Side-chain replacements in a nanobody designed against a RidA family protein

The target is a RidA family protein from Bradyrhizobium.

Target sequence: MSTTHESRPRFSPARRVPLGPSGDLLFLSGSLCVDEDARDNIELQTRRIFERIARVLGKHGALLSDIVKTTAFLTDLTDYDGFNRARVEIFIDAKEPPASTAIGAGSLLGVGTRVEIEAVAFVPSR

Starting nanobody, numbered sequentially along the chain: EVQLLESGGGEVQPGGSLRLSCAASGFTIEDSVMSWYRQAPGKQREWVSTISLGGGPKYAESVKGRFTISRDNAKNTLYLQMSSLRAEDTAVYYCAKAKTLLTFTRQDRLSWGQGTLVTVKP

Backbone model:
Amino acid sequence: MSTTHESRPRFSPARRVPLGPSGDLLFLSGSLCVDEDARDNIELQTRRIFERIARVLGKHGALLSDIVKTTAFLTDLTDYDGFNRARVEIFIDAKEPPASTAIGAGSLLGVGTRVEIEAVAFVPSR
Amino acid sequence: EVQLLESGGGEVQPGGSLRLSCAASGFTIEDSVMSWYRQAPGKQREWVSTISLGGGPKYAESVKGRFTISRDNAKNTLYLQMSSLRAEDTAVYYCAKAKTLLTFTRQDRLSWGQGTLVTVKP
Repeated sequence: MSTTHESRPRFSPARRVPLGPSGDLLFLSGSLCVDEDARDNIELQTRRIFERIARVLGKHGALLSDIVKTTAFLTDLTDYDGFNRARVEIFIDAKEPPASTAIGAGSLLGVGTRVEIEAVAFVPSR
Repeated sequence: EVQLLESGGGEVQPGGSLRLSCAASGFTIEDSVMSWYRQAPGKQREWVSTISLGGGPKYAESVKGRFTISRDNAKNTLYLQMSSLRAEDTAVYYCAKAKTLLTFTRQDRLSWGQGTLVTVKP
């Protein structure tokens, strides 16, 4: 049997949408953490997810402080406090922390994955 | 062990130019959020510029258009090209490395160099 498979992802890590002279919107794909040492540890997964988000933002000249919206998908809402401890620490100095949605999502890809986060950022013009 | 060594400071006339360098060791500069800060006599240390992992720069409004942050990944060195210098730019300039990608905006979460003095003479 010969089955054709795409060798490239069918989605972008981020999509940048021009808004005008003030800047652009940047829509990020959801990120999750599959690291073995973070299995079932939502607090550590959240920190590592935001580190990955920071790297994607950096490729576009943006920083975590440019995030305007997060959406978090939790496999178990009883983990909310662990997710929120990490998020509070990450944004503790923000004048305006991101708008937020956190919702129960059933299951996520990967063994022991407790959270997936997507973000939208506003990237000011140079 | 993270080490940051600034150089290139000195005296300059108004309207002049200087290029500051920050040689980094103990980490890969390309993998870090790097910043320049400055501290004028009697003032708090203030942010000047940050360069992201992808090389995207950000600037304080007071220096935008006059200063350029850059890096040389092969030399593991951060730069600040300063032009159109003014008296209010007189300060000790510090190179800073964020300890993590999550903490780049907090001064207590940065690793610092020793600083290099820039004096803009009347």

All structures and outcomes here are computed rather than measured, so every statement about binding is a prediction drawn from a modeled interface.

The first design carries G56R in CDR2 and scores below the starting nanobody, which remains the running best. Binder Gly56 only grazes target Gly58 and Gly61, and the arginine variant cannot be placed reliably on the target. Glycine fits tight spaces and permits unusual backbone angles, so a long, charged side chain may crowd this spot or distort the loop.

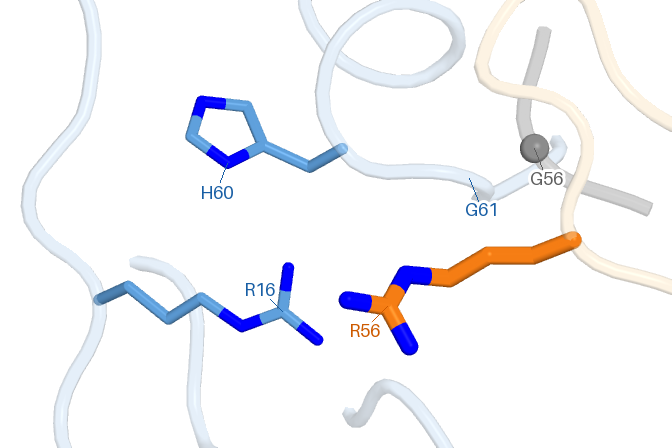
Close-up of G56R, with the old residue in gray, the new side chain in orange and target Arg16, His60 and Gly61 in blue. Only one of the repeated predictions is pictured each time, with dashes for its possible hydrogen bonds; the discussion ignores those that don't recur across predictions.

Pairing L53K in CDR2 with R106H in CDR3 is computed to be unfavorable. In the running best, binder Leu53 rests against target Arg55, and binder Arg106 forms a salt bridge with target Asp93. The variant's contacts are uncertain, but lysine would bring like charges together, while a mostly neutral histidine would be a poor partner for aspartate. Either replacement could be responsible.

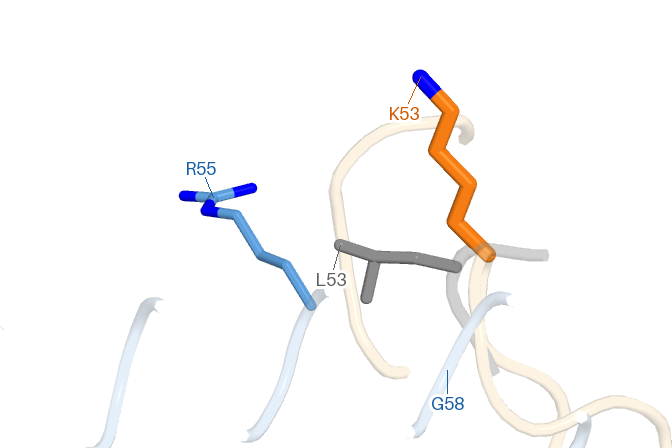
L53K beside target Arg55 and Gly58, with the variant laid onto the earlier design's pose.

With R106Y alone, the design scores below the running best. Binder Arg106 both lies against target Asp93 and pairs with its charge, whereas the tyrosine variant has no dependable binding geometry. Tyrosine offers bulk and a hydroxyl group but cannot form the salt bridge, which suggests that positive charge is what suits this position.

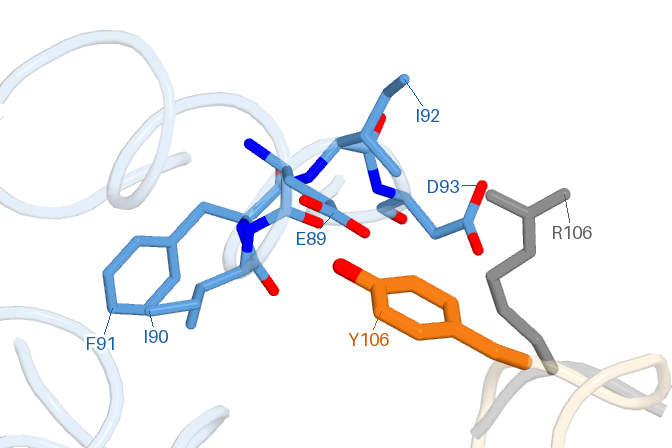
R106Y near target Glu89, Ile90 and Asp93, with the variant superimposed on the earlier design's pose.

The CDR3 replacement L102H is computed to be unfavorable. Binder Leu102 nestles among target Arg47, Phe50, Glu51 and Ile90, where nonpolar side chains and the carbon stems of charged ones can form a greasy patch. The model does not settle on a placement for the histidine variant. A polar, flat ring probably fits this patch less well than leucine and costs more to remove from water.

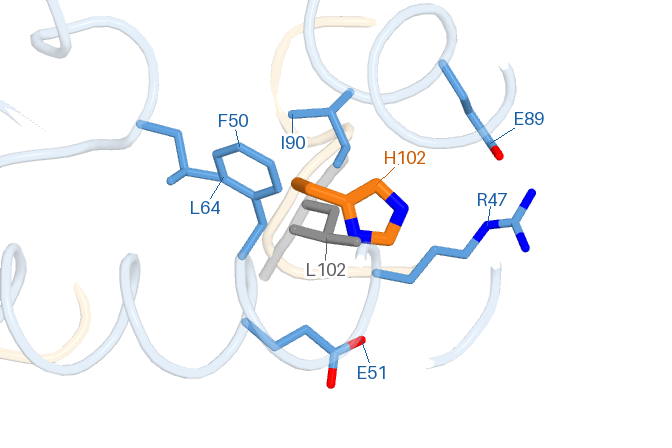
L102H among target Arg47, Phe50, Glu51 and Ile90.

A design with S52F in CDR2 scores about level with the running best, and the replacement is not kept. Binder Ser52 only brushes target Gly58, Gly61, Ala62 and Leu63, while phenylalanine makes fuller contact with Gly58, Gly61 and Leu63. Nearby, binder Lys58 gains a hydrogen bond to the backbone of target Gly61 but loses its salt bridge with target Asp66. The gains and the loss may cancel.

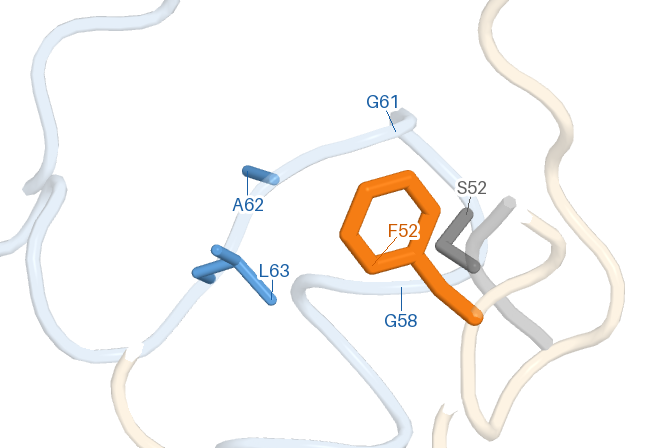
S52F facing target Gly58, Gly61, Ala62 and Leu63.

In CDR1, V33W scores below the running best. Binder Val33 makes light contact with target Leu63, and the tryptophan variant yields no trustworthy complex. A light contact need not mean that there is room to fill, and the large indole ring may collide with the target or with the nanobody's own loops.

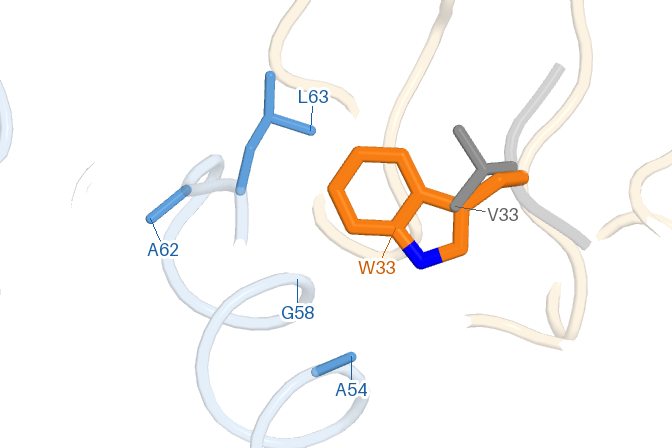
V33W with target Ala54, Gly58, Ala62 and Leu63.

The next design introduces L101Y in CDR3 and is computed to be unfavorable. Binder Leu101 lies against Ala54 and Arg55 on a target helix, but where the tyrosine would sit is unresolved. The alanine methyl group and the arginine stem plausibly suit a compact aliphatic side chain better than a longer, rigid ring with a polar tip.

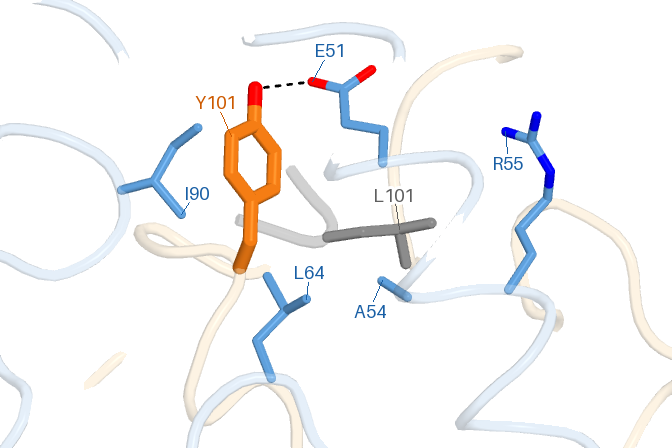
L101Y near target Glu51, Ala54 and Arg55.

Together, G55L in CDR2 and F104M in CDR3 score below the running best, which is still the starting nanobody. Binder Gly55 skims target Gly58, and binder Phe104 leans on target Leu63. No reliable contacts emerge for the variant. Leucine may strain the glycine-rich CDR2 turn, although this design cannot separate that effect from the methionine's.

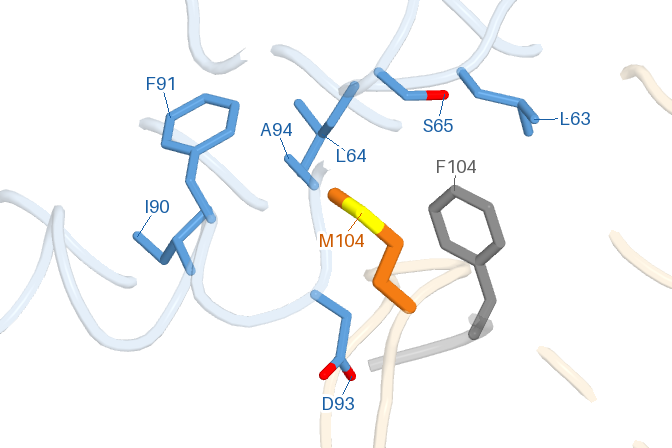
F104M with target Leu63, Leu64, Ser65 and Ile90.

The design carrying T103H in CDR3 scores above the starting nanobody and becomes the running best. Binder Thr103 has no consistent target partner, whereas histidine lies against target Glu89 and forms a hydrogen bond to its backbone. Binder Arg109 also gains a salt bridge with the same glutamate. The improvement probably comes from extending the interface here, with a side chain that reaches farther than threonine and can still donate a hydrogen bond.

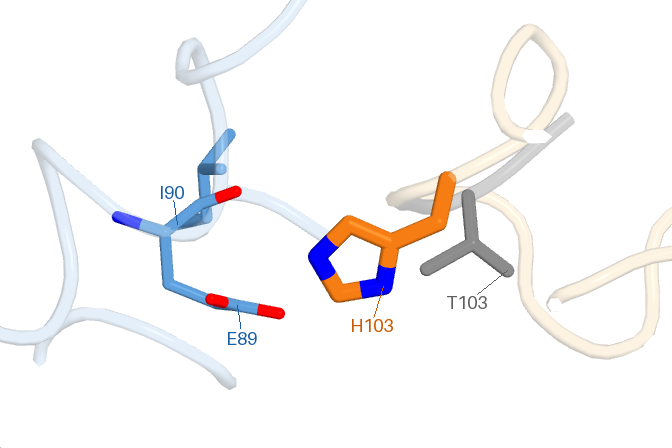
T103H beside target Glu89 and Ile90.

Adding V33L and S52R to the T103H design is computed to be strongly unfavorable. In this running best, binder Val33 and Ser52 both sit snugly against target Leu63, and the serine also meets target Gly61. The variant's placement is uncertain. Enlarging both residues may overfill their shared space or bury an unpaired charge, but neither replacement can be singled out.

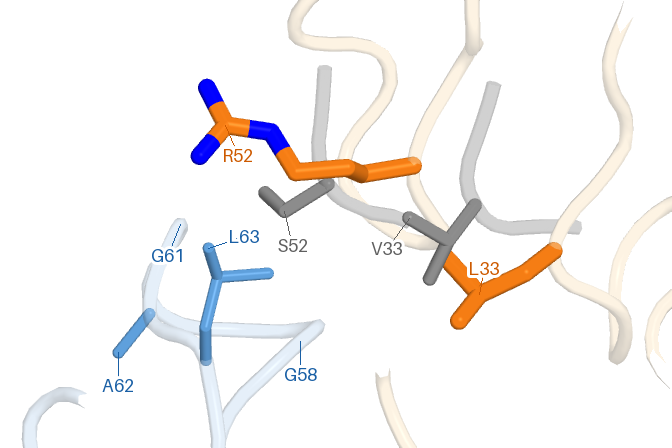
S52R and V33L opposite target Gly58, Gly61, Ala62 and Leu63.

With T105Y in CDR3, the design scores below the running best. Binder Thr105 has only a glancing contact with target Asp93, and the tyrosine variant cannot be positioned with confidence. So marginal a contact does not explain the decline, which might instead reflect crowding or a change in loop shape.

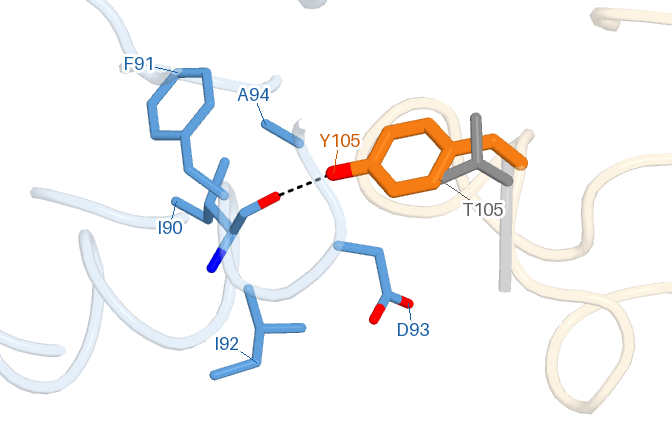
T105Y alongside the target stretch from Ile90 to Ala94, including Asp93.

The CDR1 pair I29F and E30D is computed to be favorable, and both replacements join T103H in the running best. Neither position keeps a steady contact with the target before or after the change, so direct contacts do not account for the gain. An effect on the shape of CDR1 is possible, and the share due to each replacement is unknown.

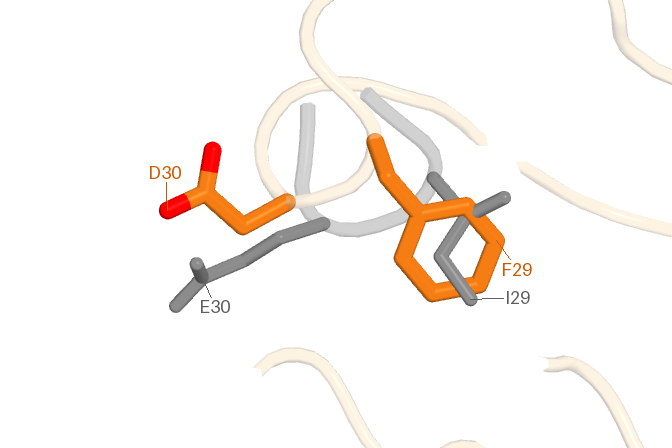
I29F and E30D, with no target residue close enough to be drawn.

When V33W is made in this updated background, it scores far below the running best. Binder Val33 here sits firmly against target Leu63, and the tryptophan variant again lacks a dependable placement. The drop is larger than in the starting nanobody, as might be expected if a closer-fitting interface has less room for bulk and more to lose.

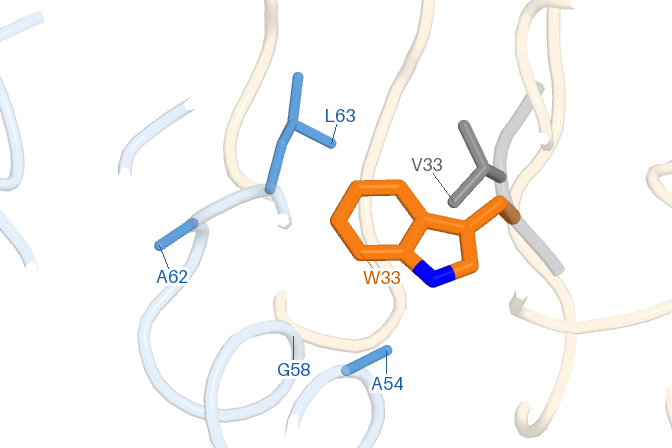
V33W in the updated background, with target Ala54, Gly58, Ala62 and Leu63.

A design combining S52D and G56D in CDR2 is computed to be strongly unfavorable. In the running best, binder Ser52 forms a hydrogen bond to the backbone of target Gly61 and lies against that residue and Leu63, while binder Gly56 just reaches target Gly61. The new contacts cannot be established. Both aspartates would bring negative charge to an uncharged patch, and they may also repel each other.

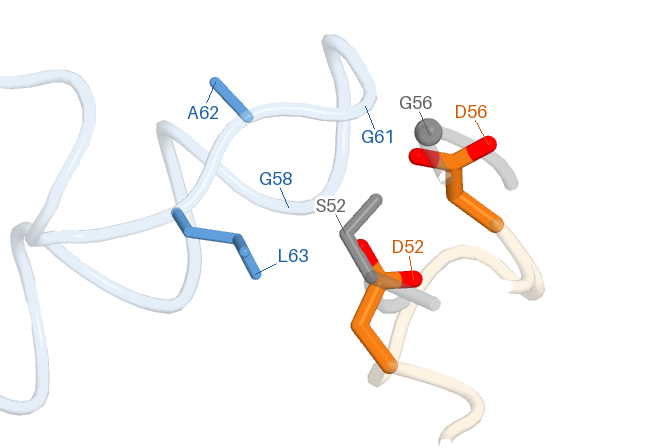
S52D and G56D near target Gly58, Gly61, Ala62 and Leu63.

On its own, S52D also scores far below the running best, so G56D is not needed for a large loss. The variant's geometry is unresolved, but a charged aspartate cannot donate a hydrogen bond to target Gly61 as serine can, and it would be costly to bury beside target Leu63. Because phenylalanine is tolerated here in the starting nanobody, charge is a likelier cause than size, although the backgrounds differ.

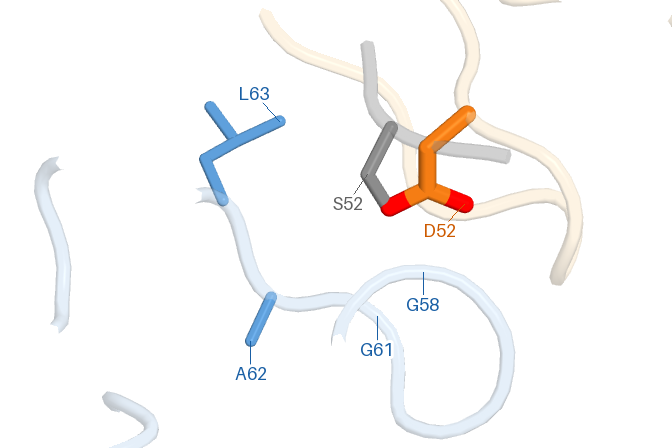
S52D facing target Gly58, Gly61, Ala62 and Leu63.

The CDR3 replacement F104V scores above the running best and is carried forward. Binder Phe104 rests on target Leu63, which the smaller valine only grazes, but neighboring binder His103 gains contact with target Ile90. A compact, branched side chain may let the loop settle more closely on that side. Methionine at this position appears only alongside G55L, so its lower-scoring design does not test this explanation.

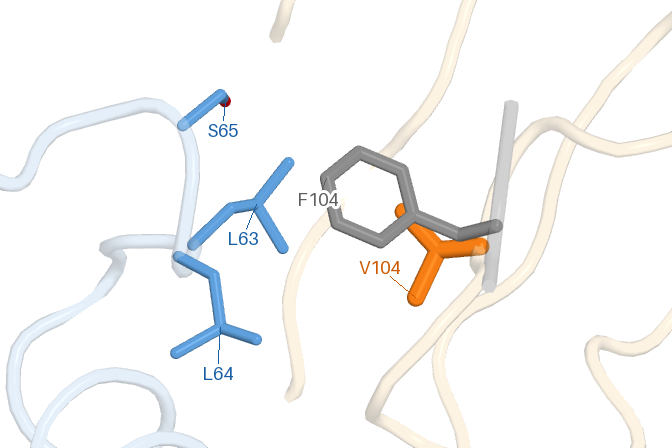
F104V beside target Leu63, Leu64 and Ser65.

Combining S52L in CDR2 with L102N in CDR3 is computed to be strongly unfavorable, and the running best is unchanged. Leucine removes the hydroxyl with which binder Ser52 bonds to target Gly61. Asparagine puts a polar amide where binder Leu102 meets target Arg47, Phe50, Glu51 and Ile90. The variant has no reliable modeled arrangement, and either replacement or both could cause the drop.

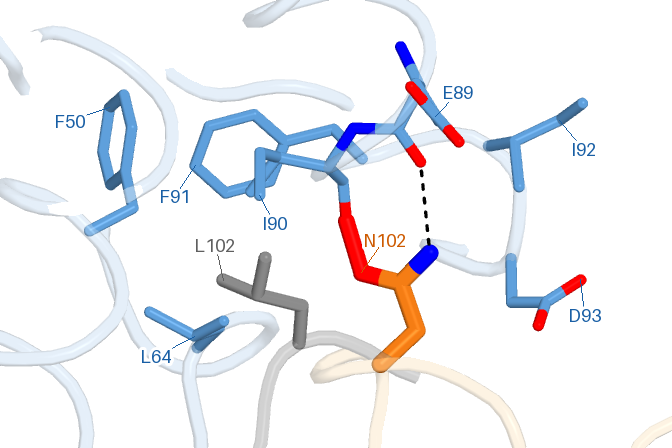
L102N with target Phe50, Leu64, Glu89 and Ile90.

The best design overall carries I29F, E30D, T103H and F104V. It scores far above the starting nanobody, and its interface is predicted with confidence.

Final sequence: EVQLLESGGGEVQPGGSLRLSCAASGFTFDDSVMSWYRQAPGKQREWVSTISLGGGPKYAESVKGRFTISRDNAKNTLYLQMSSLRAEDTAVYYCAKAKTLLHVTRQDRLSWGQGTLVTVKP

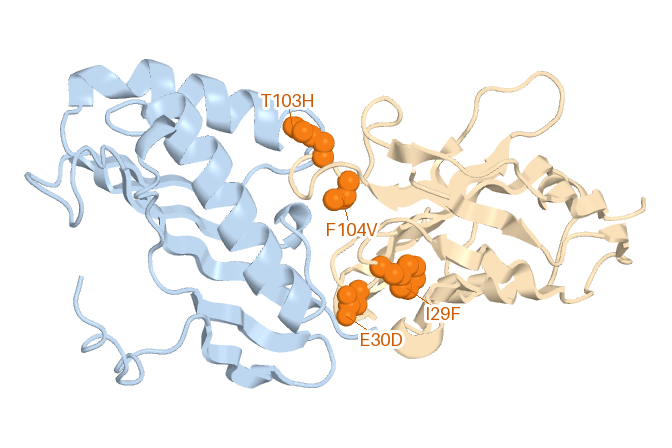
The whole final complex, with the target in pale blue, the binder in pale orange and the side chains that differ from the start as orange spheres.

For this target, the predictions favor a CDR3 that combines aliphatic packing with polar and charged contacts. Binder Leu101 covers target Ala54 and Arg55, and binder Leu102 occupies the patch formed by target Arg47, Phe50, Glu51 and Ile90. Binder His103 forms a hydrogen bond with target Glu89 and lies against Ile90, and valine is preferred to phenylalanine at binder position 104. Positive side chains match the target's acidic edge, with binder Arg106 pairing with Glu89 and Asp93, and binder Arg109 with Glu89.

In CDR1 and CDR2, the predictions favor keeping small, uncharged residues opposite target Gly58, Gly61 and Leu63. Binder Val33 and Ser52 fit against target Leu63, with the serine bonded to the backbone of target Gly61. Binder Leu53 rests on target Gly58, to which binder Gly54 makes a main-chain hydrogen bond. Around them, binder Asp31 and Lys58 form salt bridges with target Arg55 and Asp66, respectively, and binder Pro57 meets target Arg126, although no replacement tests these positions.

The single replacements that the predictions disfavor in the binder are aspartate at 52, tryptophan at 33, arginine at 56, histidine at 102 and tyrosine at 101, 105 or 106. Taken together, they argue against burying charged or polar groups on nonpolar patches, adding bulk merely to enlarge a light contact, and giving up the positive charge that faces target Asp93.